# Fitting a nanobody to a LuxR family regulator

The surface this nanobody covers is mostly helical, a patch of nonpolar side chains flanked by polar and charged ones. It belongs to a LuxR family transcriptional regulator from Spirosoma, and the sequence may represent just one domain. All structures and binding outcomes here are computed, not measured.

Target: MQPDLSILSLQQKDIMRLLAKGLTDAAIATRLSLSVAVVLAHKQQMVDKLGLTDMAELTRISANVYL

Starting nanobody: QVQLVESGGGLVQAGGSLRLSCAVSGRISSIAVMGWFRQAPGKEREFVAGIDWRDDSTYVADSAKGRFTISRDNAKNSVYLQMDSLKPEDTALYYCAAFVPRYGRSSPGTTYEAYWGQGTQVTVSS

In silico complex, binder last:
Amino acid sequence: MQPDLSILSLQQKDIMRLLAKGLTDAAIATRLSLSVAVVLAHKQQMVDKLGLTDMAELTRISANVYL
Amino acid sequence: QVQLVESGGGLVQAGGSLRLSCAVSGRISSIAVMGWFRQAPGKEREFVAGIDWRDDSTYVADSAKGRFTISRDNAKNSVYLQMDSLKPEDTALYYCAAFVPRYGRSSPGTTYEAYWGQGTQVTVSS
């Protein structure tokens, strides 16, 4: 079943794409000019919005969607 | 591995102040980031404020900018949320969260495990 990405913000989709490429949260923060705290807050919100169990599942789904 | 206990919630009139506390125990040295989140009934849990454990840099969500301040006290292993100029829209269950890197994966894609307290209720009356 494909996740519904329309409920994610553009920045959240950018984070998801970078997760799929294997970037660390620190690297994502640097790339997007955010703090690590903000990146983690976005990831938790994506977990909640997509009905996922945890951030590890978010990373796995990101890879399936974008790679 | 990390236990979090929130306190300091309560009933307060609009314009008032509260200070929330989060006592942290367990494997505290493994924490990378701590934050405060809130959830009103029927709404998604939203980010309020965060603090990077390594350099103490802080971040506050736009809805709380200028009104809320996050801080920590290393001697007491505690994180605080000072909430000033409270509005009825701030009414929610407030959660403390700790984000801990997961070991056992050697890939560049570091994941984090989130630990949550049970929450403390903040109710702001008009």

Numbering is sequential along each chain and follows no antibody scheme. Initially, the binder's CDR loops lie against target Ala37, Val38, Leu40 and their neighbours, while its framework reaches Ala41, Gln44, Asp48 and Lys49. Each mutant is built on and compared with the baseline, the best design so far. All mutations are in the binder.

## 1. Y112H

Would Y112H be preferred over the baseline for engaging the target?

Result: Yes, it is predicted to bind better. In CDR3, Tyr112 rests against target Asp25 and Leu40. Histidine keeps both contacts and adds a hydrogen bond to Asp25, probably because its shorter ring places a donor conveniently near the carboxylate. Y112H enters the baseline.

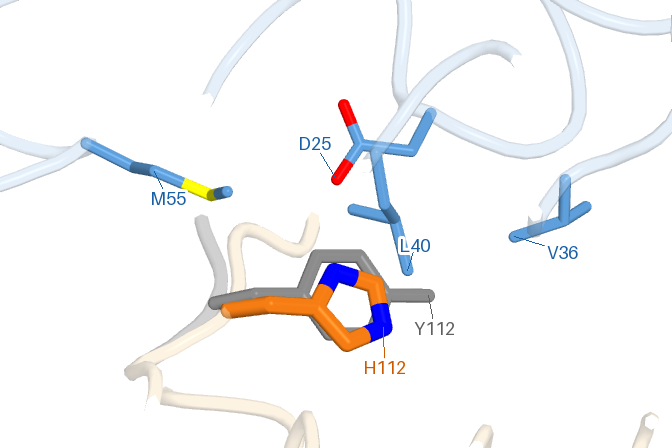
Y112H, with the old side chain gray, the new one orange, and target Asp25, Val36, Leu40 and Met55 blue. Dashes in these pictures mark polar contacts in a single prediction; the text goes by what most predictions agree on, which may be fewer bonds.

## 2. F99L

Would F99L make the nanobody worse or better at binding?

Result: Far worse, by prediction. Phe99 in CDR3 lies against target Leu40 and Met55, and the leucine mutant has no reliable docked structure. Leucine is also hydrophobic, so this site seems to need the size and flat shape of the phenyl ring as well.

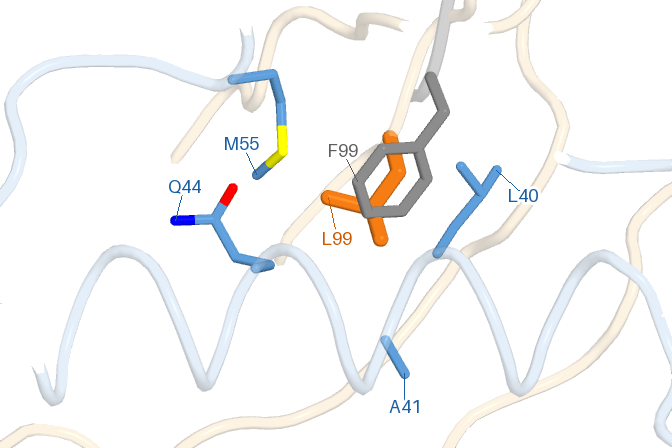
F99L beside target Leu40, Ala41, Gln44 and Met55.

## 3. V33W/F99V

Does V33W/F99V gain or lose affinity relative to the baseline?

Result: It loses a great deal of predicted affinity. Val33 in CDR1 touches target Val36, Ala37 and Leu40, next to the patch under Phe99. The mutant cannot be placed with confidence. Tryptophan may crowd one site while valine underfills the other, but their effects cannot be separated.

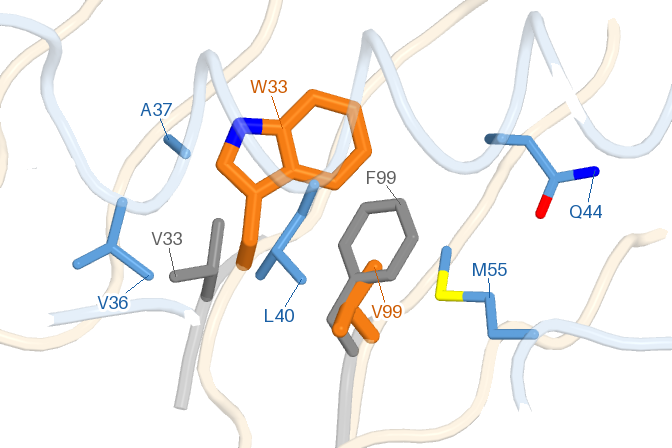
V33W/F99V with target Val36, Ala37, Leu40, Gln44 and Met55.

## 4. G104T

Would the target favor G104T over the baseline?

Result: No, the two are predicted to bind about equally. Neither glycine nor threonine at this CDR3 position makes lasting contact with the target, so the small polar side chain apparently adds nothing. The baseline keeps glycine.

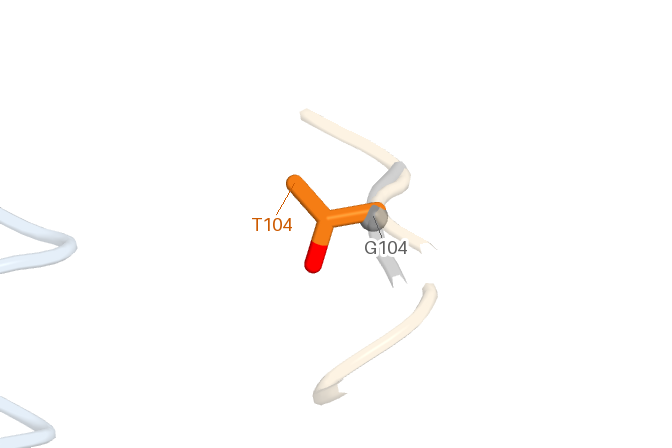
G104T, with no target residue near enough to draw.

## 5. F99W

Would F99W weaken binding or strengthen it?

Result: It weakens modelled binding. Tryptophan retains Phe99's contact with target Leu40 but not with Met55, and binder Glu44 in the framework loses touch with target Lys49. The larger ring may fit awkwardly, suggesting that aromatic character alone is not enough.

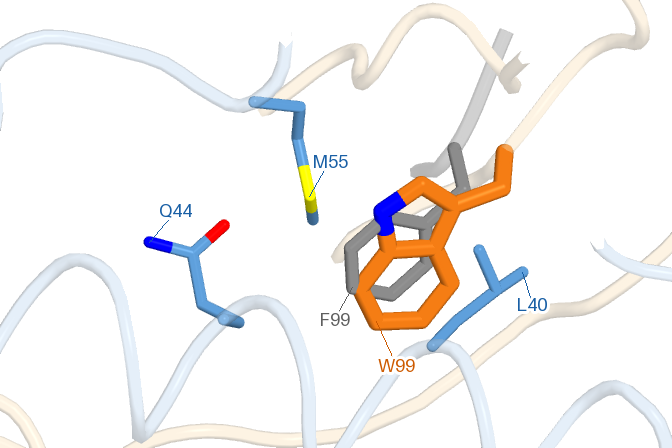
F99W near target Leu40, Gln44 and Met55.

## 6. F99W/G109D/T110Y

Is affinity gained or lost with F99W/G109D/T110Y?

Result: Predicted affinity is lost. Further along CDR3, Asp109 gives up glycine's faint contact with target Thr24, and Tyr110 only grazes Thr24 and Asp25, as threonine does. Trp99 reaches both Leu40 and Met55 this time, so a missing Met55 contact cannot explain both tryptophan mutants. The contacts offer no clear cause here.

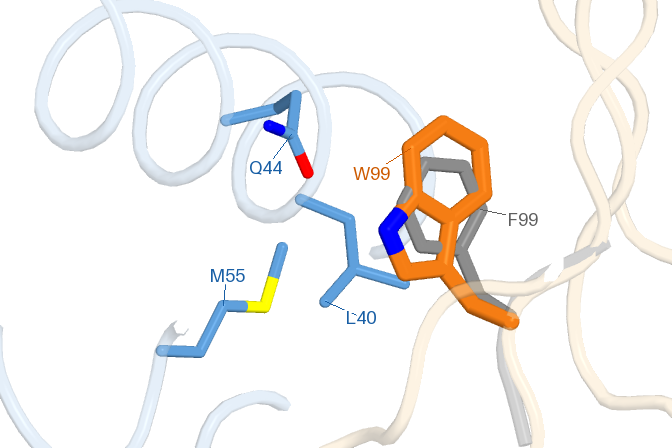
The F99W mutation of this mutant, with target Leu40, Gln44 and Met55.

## 7. T111I

Would T111I engage the target better than the baseline does?

Result: No, the baseline is predicted to bind better. Thr111 in CDR3 hydrogen-bonds to target Lys43, whereas isoleucine merely brushes Asp25. Both side chains branch at the same carbon, but isoleucine has no hydroxyl, which probably suits it poorly to these charged neighbours.

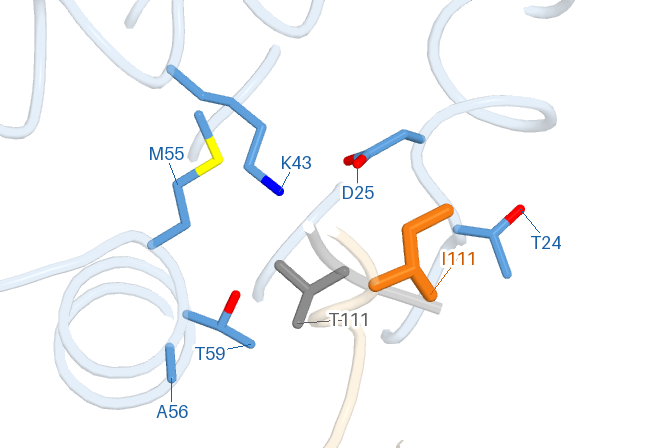
T111I among target Thr24, Asp25, Lys43, Met55, Ala56 and Thr59.

## 8. F99L/G109T/A114N

Would F99L/G109T/A114N make binding worse or better?

Result: Much worse, in the prediction, and no dependable pose emerges. In the baseline's CDR3, Gly109 and Ala114 only skim target Thr24 and Gln44, respectively. F99L alone produces a similar drop, so it could account for this one, and the other two mutations evidently do not rescue it.

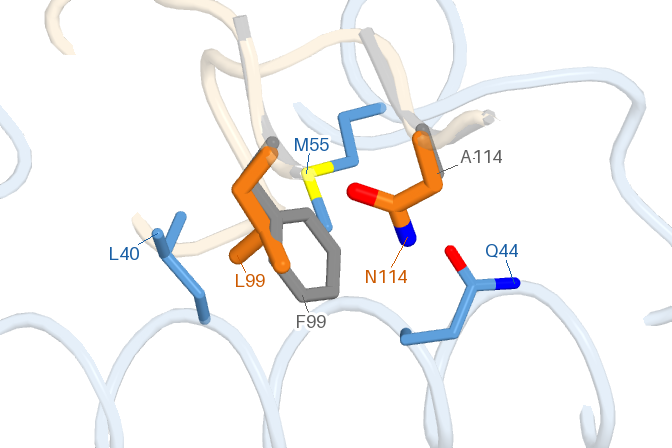
F99L and A114N, with the mutant laid onto the baseline's pose beside target Leu40, Gln44 and Met55.

## 9. D52V

Does D52V gain or lose affinity for the target?

Result: It gains predicted affinity. Asp52 in CDR2 has no consistent target partner, while valine settles against target Val36. Replacing a charge with a small hydrophobic group beside this nonpolar residue seems to outweigh the loss of binder Tyr59's contact with target Ala37. D52V joins Y112H in the baseline.

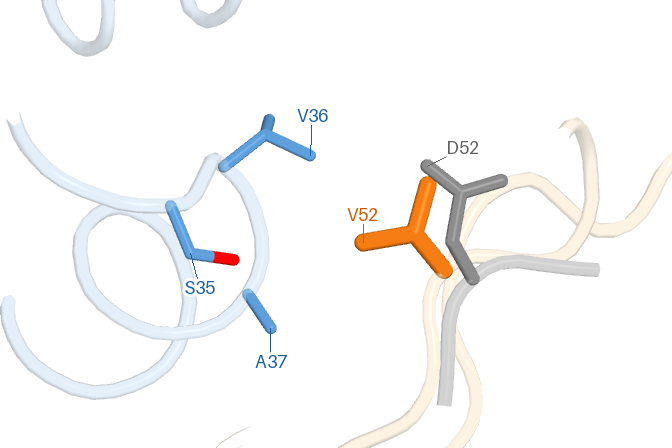
D52V beside target Ser35, Val36 and Ala37.

## 10. V33L/F99Y/P108Q

Would V33L/F99Y/P108Q be preferred over the baseline?

Result: No, the baseline is predicted to bind far better. Leu33 keeps valine's contacts with target Ala37 and Leu40. Tyr99 still meets Leu40 and Met55, and hydrogen-bonds to target Gln44 where phenylalanine simply packs. Gln108 in CDR3 just reaches Thr24, which proline does not.

Binder Val52, however, loses its contact with target Val36. The larger side chains may shift the fit, though no single mutation can be blamed. An extra hydrogen bond does not guarantee a better design.

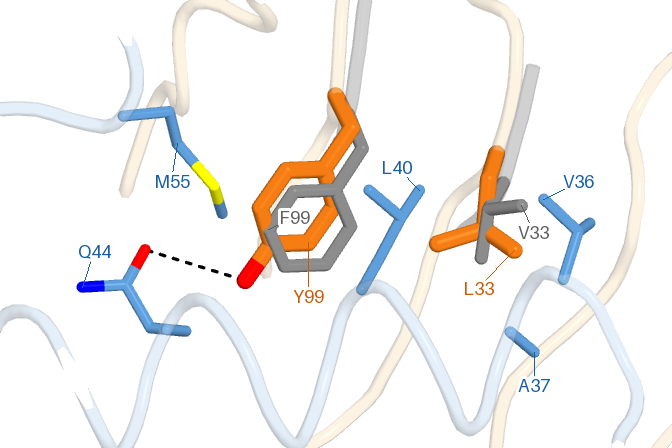
F99Y and V33L with target Val36, Ala37, Leu40, Gln44 and Met55.

## 11. G50A/F99L

Would G50A/F99L help or hinder binding?

Result: It hinders modelled binding severely. Gly50 in CDR2 lightly touches target Ala37, but without a trustworthy pose for the mutant, the added methyl group cannot be judged. Removing Phe99's ring from Leu40, Gln44 and Met55 is again a plausible explanation.

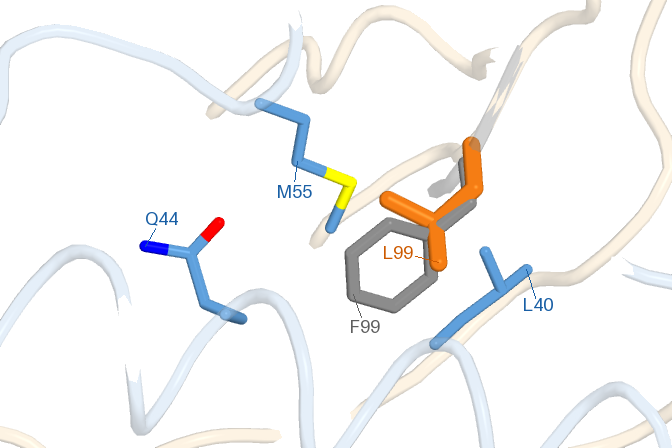
The F99L mutation of this mutant, with target Leu40, Gln44 and Met55.

## 12. R102V/G104D/P108G

Does affinity rise or fall with R102V/G104D/P108G?

Result: Predicted affinity rises greatly. None of the three original CDR3 residues holds a steady target contact, nor do Val102 and Gly108. Asp104, though, lies against target Ala56 and forms a salt bridge with Arg60. Binder Ser106 also gains a hydrogen bond to Arg60, and Thr111's bond to target Lys43, absent from the current baseline's model, returns.

Charge pairing is a likely contributor, since threonine at 104 finds no partner. Removing an arginine and a rigid proline may also help the loop approach, so the credit is shared. All three mutations are carried forward.

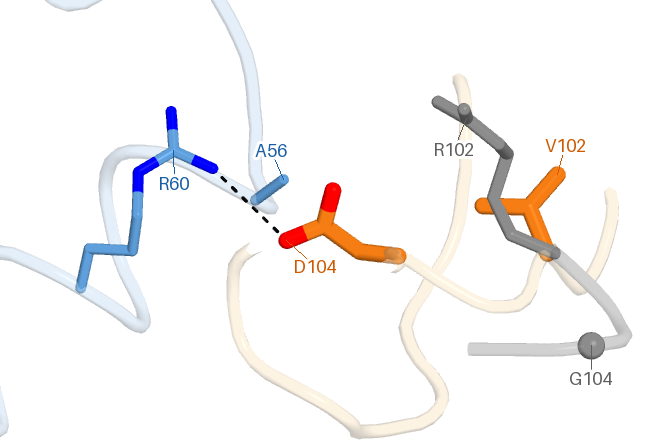
G104D and R102V, with the old binder laid onto the new pose beside target Ala56 and Arg60.

## 13. G50T/Y59E/A114P

Would the target favor G50T/Y59E/A114P over the baseline?

Result: No, the prediction strongly favors the baseline. In CDR2, Thr50 presses on target Ala37 more than glycine does, and Glu59 replaces tyrosine against Val38. Pro114 meets Met55, whereas alanine grazes Gln44.

Binder Glu113 now touches target Met55 and hydrogen-bonds to its backbone, but also approaches the like-charged Asp54. Binder Val52 loses target Val36. Repulsion, lost packing and a charge beside nonpolar Val38 may together outweigh the new contacts.

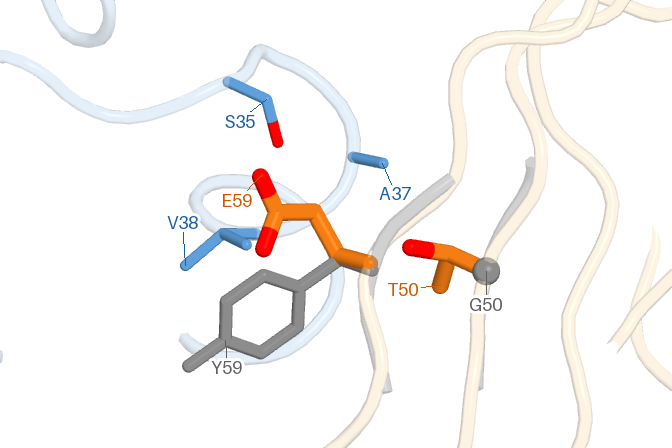
Y59E and G50T near target Ser35, Ala37 and Val38.

## 14. T110P

Would T110P make the nanobody a worse or better binder?

Result: Neither, as modelled binding is about the same. Thr110 has no persistent contact in this baseline, and proline only brushes target Thr24. This part of CDR3 appears peripheral, and threonine stays.

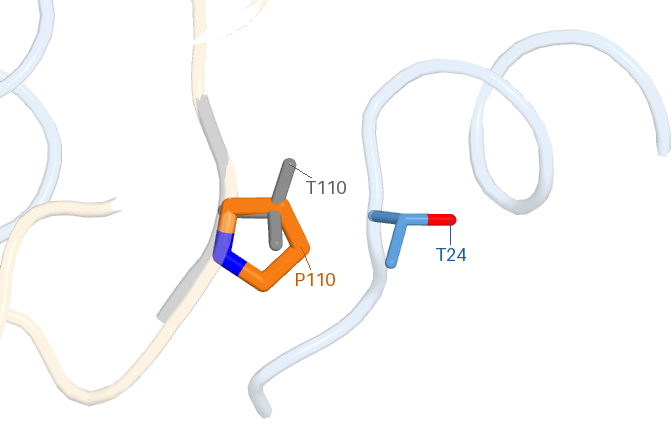
T110P beside target Thr24.

## 15. R105P/S106I

Does R105P/S106I gain or lose affinity?

Result: It gains affinity in the model. In CDR3, Ile106 trades serine's hydrogen bond with target Arg60 for packing against the same residue, whose long side chain offers nonpolar surface as well as charge. Neither arginine nor proline at 105 steadily touches the target, but proline may stiffen the loop and removes a positive charge near Arg60. Either mutation could be responsible, and both are kept.

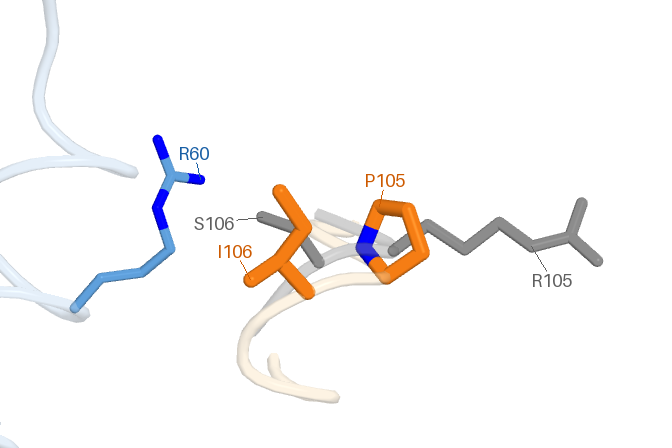
S106I and R105P near target Arg60.

## 16. D104Y

Would D104Y be preferred over the baseline?

Result: No, the baseline is predicted to bind better. Tyrosine preserves the contact with target Ala56 but cannot form aspartate's salt bridge with Arg60, and binder Ile106 loses its packing on Arg60 too. This single mutation supports the inference that negative charge at 104 helps hold the loop in place. Asp104 stays.

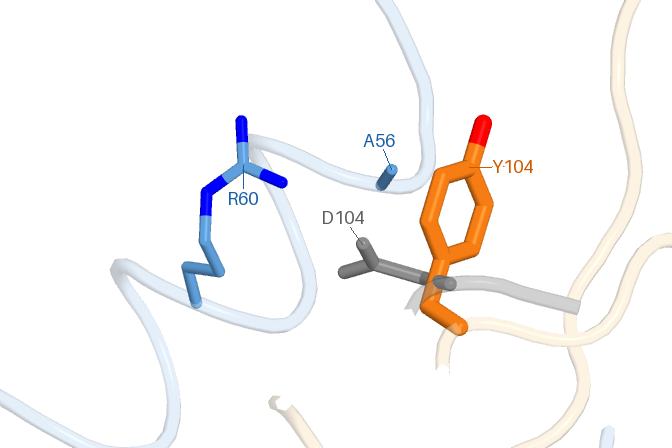
D104Y with target Ala56 and Arg60.

## What this target wants from a binder

The best design is mutant 15, which carries D52V/R102V/G104D/R105P/S106I/P108G/Y112H. It is predicted to bind far better than the starting nanobody, and its interface is modelled with confidence.

Final nanobody: QVQLVESGGGLVQAGGSLRLSCAVSGRISSIAVMGWFRQAPGKEREFVAGIVWRDDSTYVADSAKGRFTISRDNAKNSVYLQMDSLKPEDTALYYCAAFVPVYDPISGGTTHEAYWGQGTQVTVSS

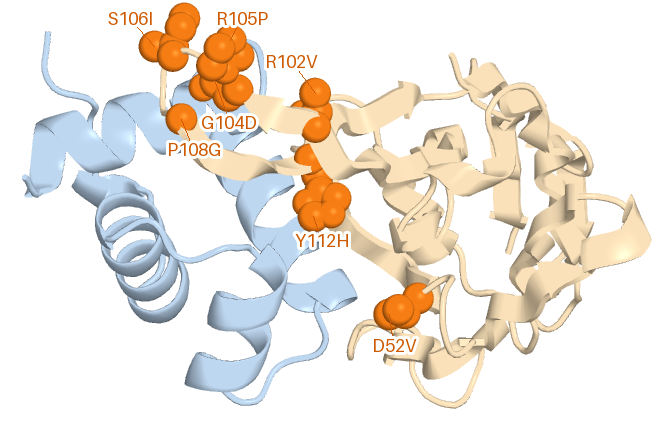
The final complex, with the target pale blue, the binder pale orange and the side chains that differ from the start as orange spheres.

At the nonpolar centre, the predictions favor phenylalanine at binder position 99, against target Leu40 and Met55, and a small hydrophobic residue at 52, against Val36. Binder Val33 and Tyr59 cover target Ala37, Leu40 and Val38, though neither is tested alone. The framework, never mutated, supplies Phe37, Phe47 and Trp116 over target Ala41 and Gln44, a salt bridge from Arg45 to target Asp48, and a contact from Glu44 to target Lys49.

Around that centre, the predictions favor matched polar partners: binder His112 for target Asp25, Thr111 for Lys43, and Asp104 for Arg60. They also favor Ile106 against Arg60, at least alongside Pro105.

The predictions argue against replacing Phe99, since every mutant with a smaller or larger residue there does worse, and against trading Thr111 or Asp104 for bulkier residues that drop their polar bonds. More tentatively, they disfavor bringing an acidic side chain near target Asp54, or adding bulk that pulls binder Val52 away from target Val36.